Substitutions in a nanobody against glutathione S-transferase

Target, glutathione S-transferase: MQLYYAPNTISVAVAIALEEAGIEYETVEIDFAAKEQTGAAYGQINPKNRVPALAVEGGILTETGALLEYIADLAPDAGLRPQDPVRLARMREVMFYLASTMHVNHAHKLRGARWAKERTSWKDMQKMVPQTMSASCEYLSQFGLRGPFVLGDEISLADCYLYVVCTWLEGDGVNVADFPKIQNFMTAMEQRGSVRAVHAKGML

Starting nanobody, numbered sequentially along its chain: QLQLVESGGGLVQAGGSMRLSCAASGTGVLSGMGWHRQAPGKQRELVAKIARGLTFYDDSVKGRFTISRDNTKNTVYLQMNSLKVEDTAVYYCAARESSEGGPTYWGQGTQVTVSS

Structure prediction before any mutation:
């Protein structure tokens, strides 16, 4: 099983989940500085030109949330998904919010060319990132985090996803100390062997 | 472009102490800073890393070395106590840019020699 990743990207959330599941995997680093993600070779792996991509028996899987769910299917005893339908829906509610809203807002920091042609427009988008990312932290603090982890006292796939997004906050101009529940969440995640492993490997 | 400048290395007797510092200058927001070392004939290895206040230490230095960071100066420090001869190496400062897919920058290295 091979994970295509780049440092400090959301692809590291997939690695955290693999570590939590106790699944052996190999990594293939994509060199963003050399723009390898837009090259012809990587385009054959993921035509969307993004990480993560997971090479498994049967092909290539993409999209962070889908890969997290797949990992939980491979290791049901790892306890990464609740069985209760409401708790499962809340896990996915946070994961979809991260994919559709919070990560997209973060992307306006460096990826303005996805939405606008002019450098002045890119700079204007950058100026909004501290505000939009702080608004997401406010929402997560009040409604998203139900305990030290998203669902309470037990880790789930949403925590793997959220942790990596939270590592962007300082660079996005958000003071994490203003959000004690997020600070506590990050501290709790950082005590886990999975998070320590990805840091030790230089993925974060 | 980011530049790292190490200082504080040199010769010390076993059991002694030494403090390394590394200042980062240039553009970019850093997600983490740390120290690696390379002993003669060995591969470069992580010694200590600090990111967002989370610290990581190699088992061989845990309890003896302390990493700290001054974010106002983009400077990281490594306090090395109870030094052993096996701590002899070139120590490299490393800093990671916070951007997605961002590179790791390395200092020139500073020699630390621990004599018996």
């Amino acid at each position: 099983m091979q994970l295509y990743y780049a440092p400090n990207t959301i692809s590291v959330a997939v690695a955290i989940a693999l570590e939590e599941a106790g699944i052996e995997y190999e990594t293939v680093e994509i060199d963003f500085a050399a723009k390898e993600q837009t090259g012809a070779a990587y385009g054959q792996i993921n035509p969307k030109n993004r990480v993560p991509a997971l090479a498994v028996e049967g092909g290539i899987l993409t999209e962070t949330g889908a890969l997290l769910e797949y990992i939980a299917d491979l290791a049901p005893d790892a306890g990464l998904r609740p069985q209760d339908p409401v708790r499962l829906a809340r896990m996915r509610e946070v994961m979809f919010y991260l994919a559709s809203t919070m990560h997209v807002n973060h992307a306006h920091k460096l990826r303005g060319a996805r939405w606008a042609k002019e450098r002045t427009s890119w700079k204007d988008m950058q100026k909004m990132v501290p505000q939009t990312m702080s608004a997401s932290c406010e929402y997560l603090s009040q409604f998203g985090l139900r305990g030290p982890f998203v669902l309470g006292d037990e880790i789930s796939l949403a925590d793997c996803y959220l942790y990596v997004v939270c590592t962007w906050l300082e660079g996005d101009g958000v003071n994490v100390a203003d959000f004690p529940k997020i600070q506590n969440f990050m501290t709790a995640m950082e005590q886990r062997g999975s998070v320590r492993a990805v840091h030790a490997k230089g993925m974060l | 472009q980011l530049q790292l400048v190490e200082s504080g290395g040199g010769l010390v007797q076993a059991g002694g102490s030494m403090r390394l510092s590394c200042a980062a200058s240039g553009t970019g927001v850093l997600s983490g800073m740390g120290w690696h070392r390379q002993a003669p004939g060995k591969q470069r290895e992580l010694v200590a890393k600090i990111a967002r206040g989370l610290t990581f230490y190699d088992d061989s230095v845990k309890g003896r070395f302390t990493i700290s960071r001054d974010n106002t100066k983009n400077t990281v420090y490594l306090q090395m106590n109870s030094l052993k001869v096996e701590d002899t190496a070139v120590y490299y400062c490393a800093a990671r840019e916070s951007s997605e897919g961002g590179p790791t920058y390395w200092g020139q290295g500073t020699q630390v020699t621990v004599s018996s």

All structures and effects described here came from comparing computed models of the interface, and none was measured.

1. The first mutant combined p.Leu54Ile in CDR2 with p.Gly102Tyr in CDR3. Leu54 had rested against target Glu190, while Gly102 had only grazed target Pro7. The pair came out behind in the prediction, so the starting sequence remained the working design. Ile54 still met Glu190, Tyr102 reached target Ala33, and binder Arg52 and Gly101 gained hydrogen bonds to target Tyr163 and Phe32, respectively. These added contacts did not explain the setback.

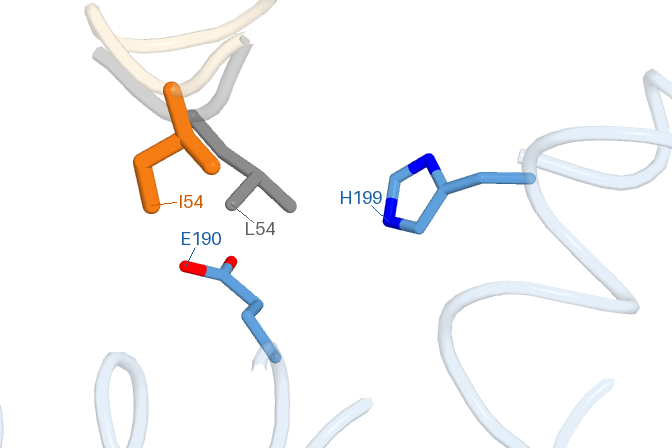
The p.Leu54Ile substitution beside target Glu190 and His199, with the old side chain in gray, the new one in orange and target residues in blue. Each close-up shows one of several predicted models, with close polar atoms joined by dashes; the text goes by what most predictions agree on, which may be fewer bonds.

2. Next came p.Arg52Gln with p.Ser99His. In CDR2, Arg52 had lain against target Met186 and formed a salt bridge with Glu190; in CDR3, Ser99 had brushed target Pro7, Asn8 and Leu110. The modelled interaction got weaker, and neither substitution was kept. Gln52 contacted target Thr167 instead, and His99 settled against Leu110. Losing the arginine's contacts was a plausible cause, although the two effects could not be separated.

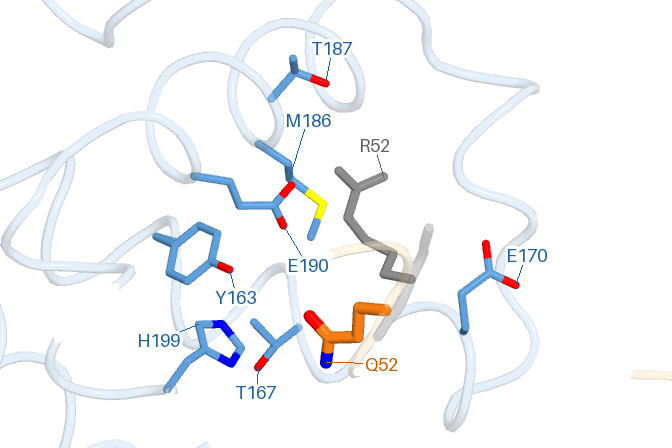
The p.Arg52Gln substitution, with target residues including Thr167, Met186 and Glu190.

3. Two charged CDR3 residues changed in p.Arg96Lys and p.Glu100Arg. Arg96 had touched target Gly202, while Glu100 had sat against target Thr9 and Trp168 and hydrogen-bonded to His106. This mutant was predicted to weaken binding greatly and was dropped. Its position on the target was too uncertain for new contacts to be assigned. Reversing the charge at position 100, near target Arg111, may have been costly, but the lysine could also have contributed.

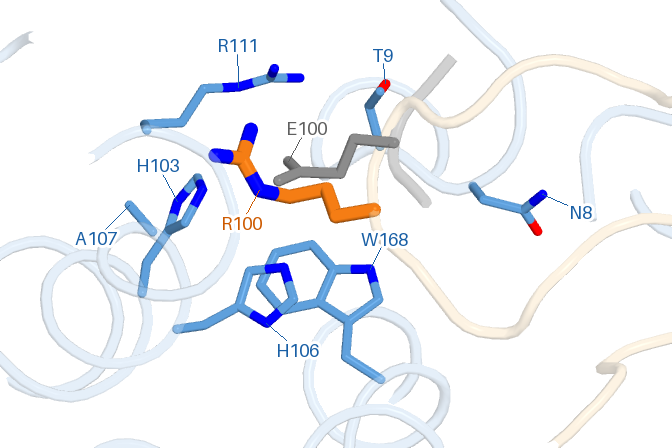
The p.Glu100Arg substitution near target Thr9, His106, Arg111 and Trp168.

4. This mutant paired p.Ser31Pro in CDR1 with p.Ser98Trp in CDR3. Both serines had made only glancing contact with target Asn8. The prediction put the pair behind the working design, which was retained. No reliable bound arrangement emerged. Proline restricts the backbone and tryptophan needs much more room than serine, so either might have disturbed its loop.

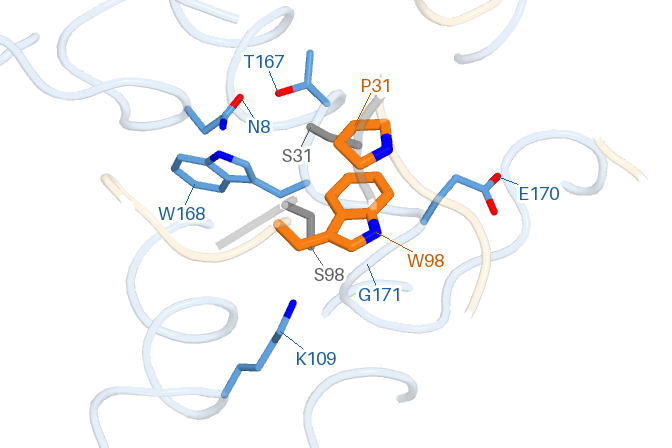
The p.Ser98Trp and p.Ser31Pro substitutions, with target Asn8, Thr167, Trp168 and Gly171.

5. The single substitution p.Gly53Thr added a side chain at a CDR2 position that had no consistent contact with the target. It was predicted to strengthen binding and entered the working design. Thr53 hydrogen-bonded to target Glu190. Its neighbour Arg52 gained hydrogen bonds to target Thr187 and the Gln183 backbone, and binder Val29 met target Gly171. Threonine probably offered the carboxylate a partner while also steadying a loop that glycine had left flexible.

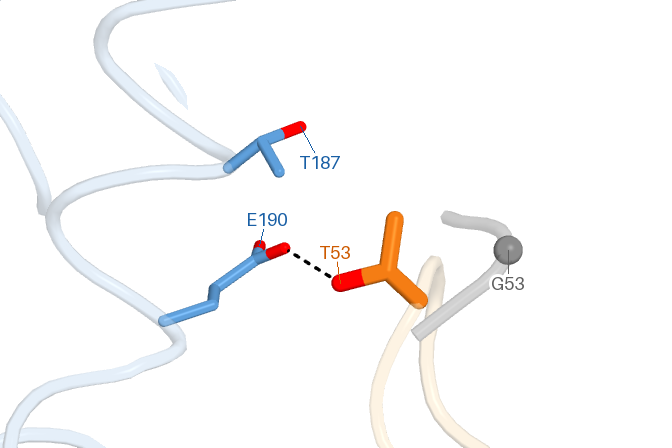
The p.Gly53Thr substitution beside target Thr187 and Glu190.

6. With p.Ser98Asp, a negative charge replaced a serine that had lightly touched target Asn8 and Gly171. The modelled interaction weakened, and serine stayed. Asp98 hydrogen-bonded to the Gly171 backbone and binder Glu100 gained a salt bridge with target Arg111, but binder Arg52 lost its bond to target Gln183. The cost may have come from partly burying a carboxylate near the target's acidic Glu170.

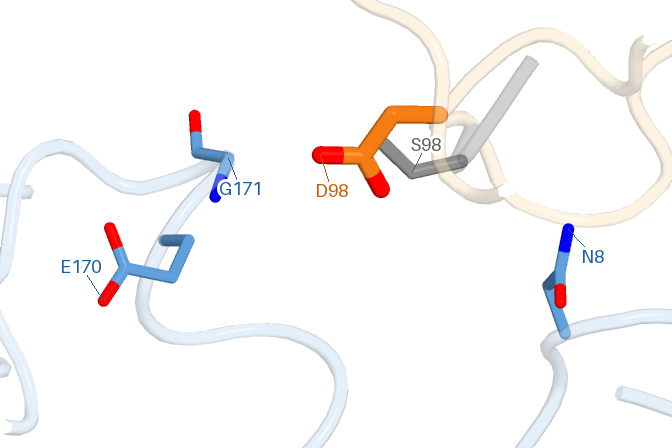
The p.Ser98Asp substitution, with target Asn8, Glu170 and Gly171.

7. Two glutamates were introduced by p.Ala51Glu and p.Gly101Glu. Ala51 had scarcely reached target His199, and Gly101 had shared a backbone hydrogen bond with target Pro7. The mutant came out behind in the prediction and was set aside. Glu51 hydrogen-bonded to His199, Glu101 lay against target Phe32, and binder Glu100 and Glu101 both formed salt bridges with target Arg111. However, binder Lys49 and Arg52 lost their bonds to the target backbone at Leu204 and Gln183. Those losses, or the cost of stripping water from the new charges, may have outweighed the gains.

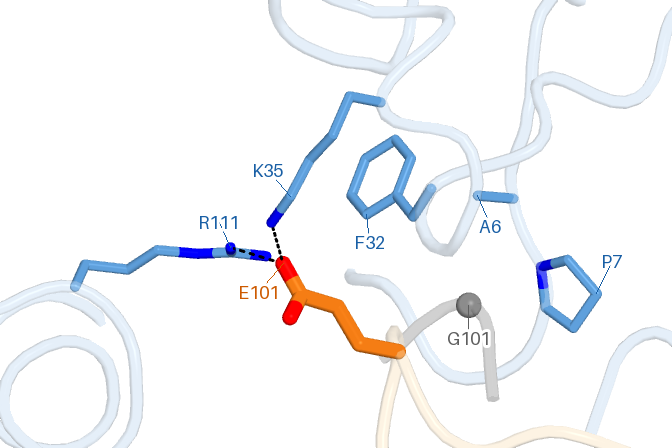
The p.Gly101Glu substitution near target Pro7, Phe32 and Arg111.

8. In CDR2, p.Phe56Leu replaced an aromatic ring that had rested on target Arg196, His199 and Ala200. The modelled interaction got stronger, and Leu56 joined Thr53 in the working design. Leucine kept the same partners, while the backbone of binder Thr55 gained a hydrogen bond to Arg196. The smaller hydrophobic side chain probably let this stretch sit more snugly against the target helix.

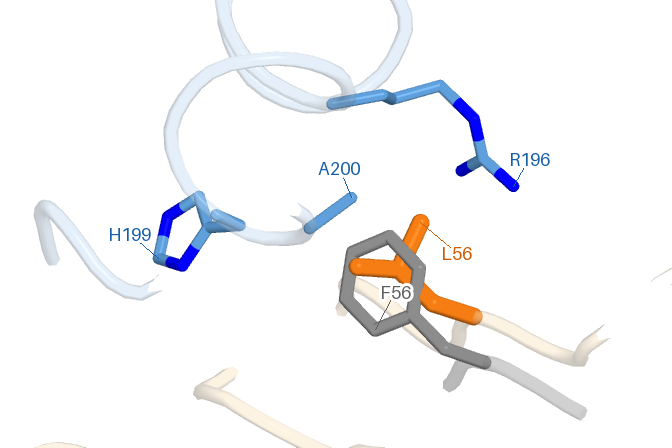
The p.Phe56Leu substitution beside target Arg196, His199 and Ala200.

9. The next mutant carried p.Thr53Asn and p.Ser98Asn. Thr53 had hydrogen-bonded to target Glu190, and Ser98 had skimmed target Asn8, Thr167, Trp168 and Gly171. Predicted binding was about unchanged, so the working design stood. Asn53 bonded to target Thr187 instead, Asn98 bonded to the Thr167 backbone, and binder Leu46 touched target Ala200. One set of neutral polar contacts seemed to replace another, though opposing effects could also have cancelled.

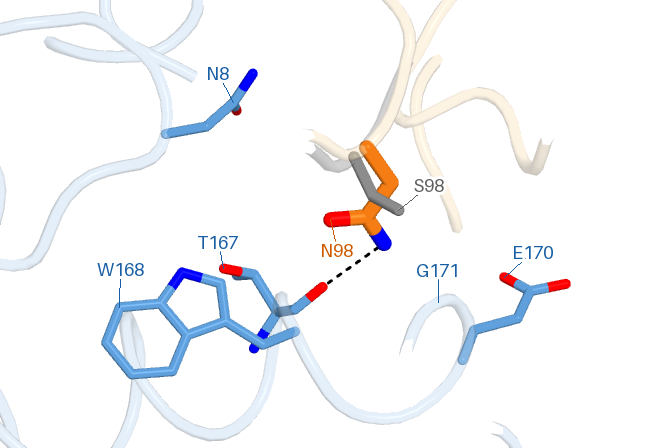
The p.Ser98Asn substitution, with target Asn8, Thr167, Trp168 and Gly171.

10. The substitution p.Arg52Tyr was made alone. Arginine had lain along target Met186 and Glu190, formed a salt bridge with the latter, and hydrogen-bonded to Thr187 and the Gln183 backbone. Tyrosine was predicted to weaken binding and was not adopted. It kept the packing and hydrogen-bonded to Gln183, while the backbones of binder Thr53 and Leu54 bonded to Glu190. This arrangement apparently did not fully replace the arginine's network.

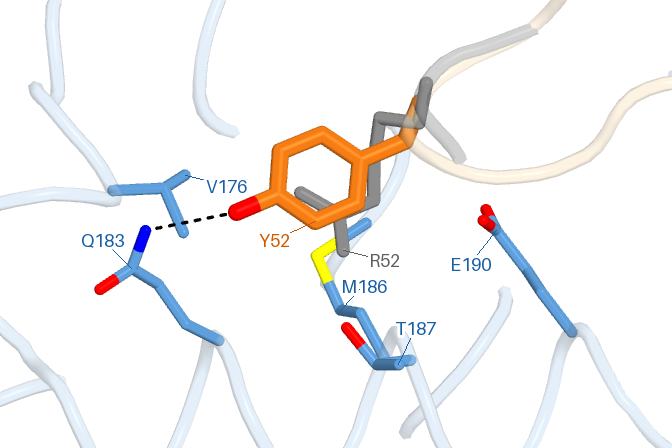
The p.Arg52Tyr substitution among target Gln183, Met186, Thr187 and Glu190.

11. In CDR1, p.Val29Thr was combined with p.Leu30Phe. Val29 had leaned on target Glu170 and Gly171, whereas Leu30 had no regular partner. The mutant came out roughly level in the prediction and was not carried forward. Neither new residue held a steady contact with the target, suggesting that the valine's packing contributed little.

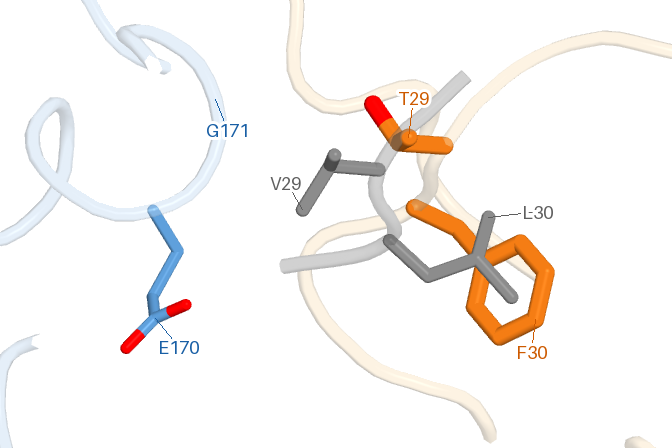
The p.Val29Thr and p.Leu30Phe substitutions, with target Glu170 and Gly171.

12. With p.Arg52Leu, a branched hydrophobic residue replaced the arginine that had engaged target Gln183, Met186, Thr187 and Glu190. The modelled interaction became much weaker, and arginine was retained. Leu52 lay against target Glu170 and Val176 instead. Binder Leu54 and Thr55 lost contacts with target Arg196, and binder Lys49 traded its bond to the target His199 backbone for one to that side chain. Leucine seemed unable to fill the arginine's site, unsettling the rest of CDR2.

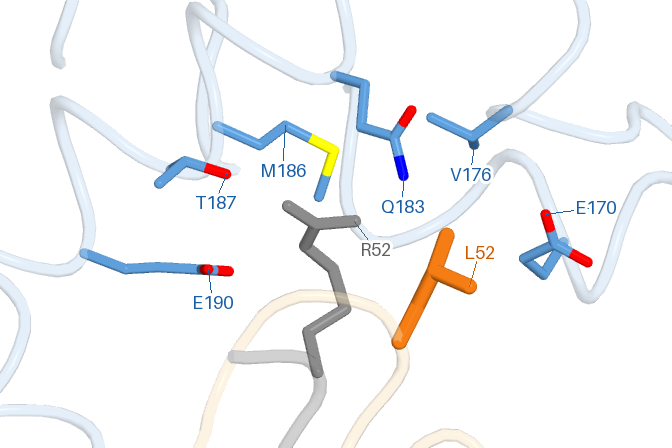
The p.Arg52Leu substitution, with target Glu170, Val176, Met186 and Glu190.

13. The substitution p.Val29Ala shortened the side chain that had touched target Glu170 and Gly171. It made little difference to predicted binding, and the working design kept valine. Ala29 had no lasting target contact, which supported the inference that this packing was dispensable.

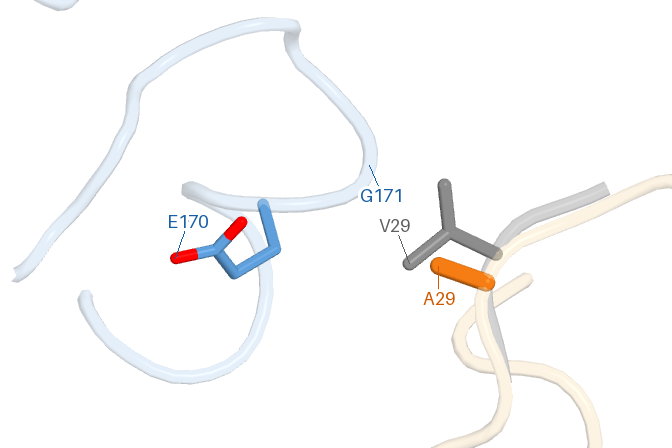
The p.Val29Ala substitution near target Glu170 and Gly171.

14. Another mutant joined p.Ser31Phe to p.Thr55Ile. Ser31 had only grazed target Asn8, and Thr55 had bonded through its backbone to target Arg196. The pair came out ahead in the prediction, and both were carried forward. Phe31 nestled against target Thr167, Met186 and His199, while Ile55 preserved the backbone bond. Binder Lys49 shifted its bond from the backbone of His199 to its side chain and packed against it, and binder Thr53 met target Thr187. Binder Arg96 lost contact with target Pro7, and binder Glu100 its bond to target His106. The ring's coverage of a partly nonpolar patch was the likeliest benefit, but neither substitution was tested alone.

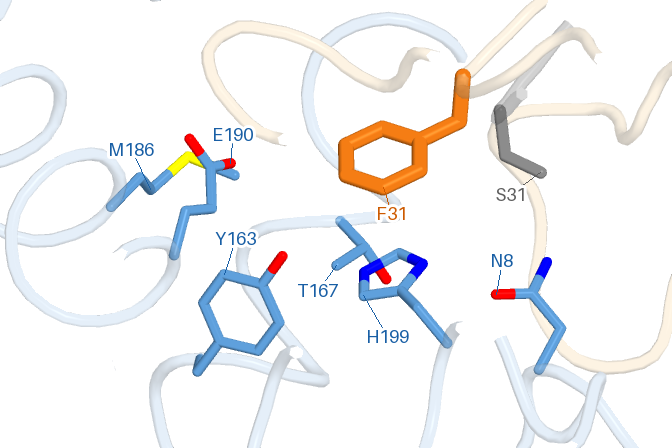
The p.Ser31Phe substitution, with target Asn8, Thr167, Met186 and His199.

15. On this background, p.Arg52Tyr was paired with p.Ser98Asn. Arg52 had kept its network with target Gln183, Met186, Thr187 and Glu190, and Ser98 by now hydrogen-bonded to the target backbone at Thr167, Trp168 and Gly171. The mutant fell far behind in the prediction and was discarded. Tyr52 made the same contacts as in mutant 10, while Asn98 touched Gly171 but bonded only to Thr167. Despite some gains elsewhere, binder Phe31, Lys49 and Thr53 lost packing against target Met186, His199 and Thr187, respectively. Asparagine may have fitted poorly where serine had become well engaged, compounding the cost of tyrosine.

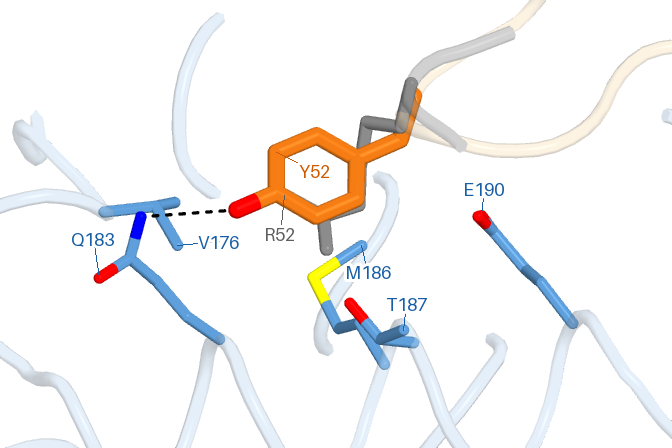
The p.Arg52Tyr substitution beside target Val176, Gln183, Met186, Thr187 and Glu190.

16. With p.Arg52Phe, a plain aromatic ring replaced the same arginine, with its hydrogen bonds, its packing and its salt bridge to target Glu190. The modelled interaction stayed about as strong, and the working design was unchanged. Phe52 rested on target Val176, Gln183 and Met186, and its backbone and that of binder Leu54 bonded to Glu190. Binder Phe31, Thr53 and Leu54 each lost some packing. The salt bridge thus appeared replaceable by a well-seated ring. Leucine may have been too small to do this, and tyrosine's hydroxyl may have forced a less suitable placement.

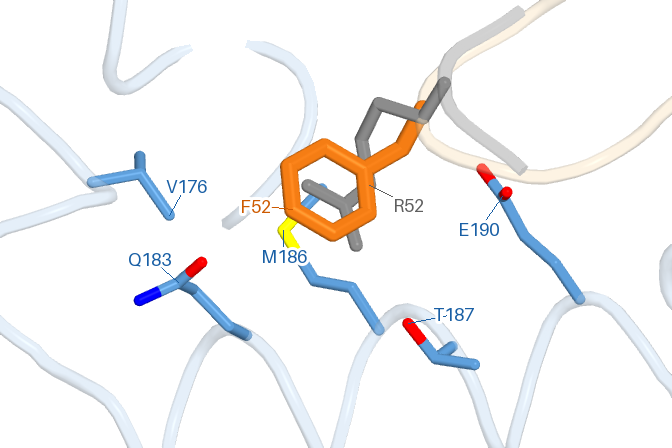
The p.Arg52Phe substitution among target Val176, Gln183, Met186 and Glu190.

The best design overall was mutant 14, which carried p.Ser31Phe, p.Gly53Thr, p.Thr55Ile and p.Phe56Leu. It came out far ahead of the starting nanobody in the prediction, with a confidently modelled interface.

Its sequence: QLQLVESGGGLVQAGGSMRLSCAASGTGVLFGMGWHRQAPGKQRELVAKIARTLILYDDSVKGRFTISRDNTKNTVYLQMNSLKVEDTAVYYCAARESSEGGPTYWGQGTQVTVSS

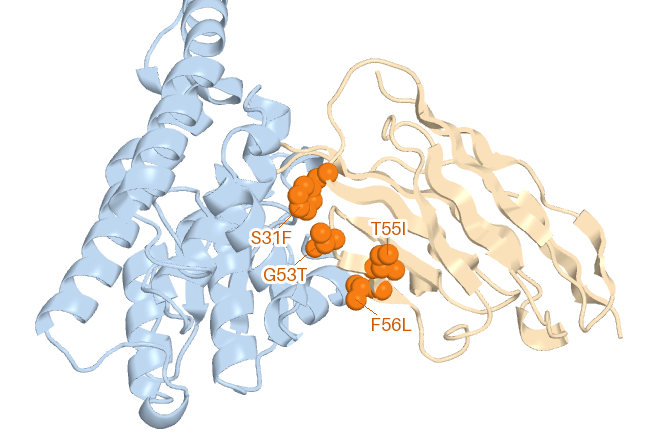
The whole final complex, with the target in pale blue, the binder in pale orange and the side chains that differ from the start as orange spheres.

Taken together, the predictions favored a binder whose CDR2 lay closely along the target's helical surface from Gln183 to Ala200. They preferred a small polar residue to glycine at binder position 53, and leucine to phenylalanine at 56. Binder Leu54 added packing, and Lys49 hydrogen-bonded to target His199 and Leu204. Position 52 suited arginine or phenylalanine, whereas tyrosine and especially leucine were disfavored. Phenylalanine at 31, facing target Thr167, Met186 and His199, was favored together with isoleucine at 55, while position 29 tolerated change.

In CDR3, the favored design kept a small, neutral serine at 98 against the target backbone, with Arg96, Glu100 and Gly101 beside the target loop around Asn8 and Thr9. The predictions argued against aspartate at 98. Less certainly, because these were tested only in pairs, they also argued against proline at 31, glutamine at 52, tryptophan at 98, charge reversal at 100 and glutamates at 51 and 101. New hydrogen bonds and salt bridges did not by themselves ensure stronger predicted binding.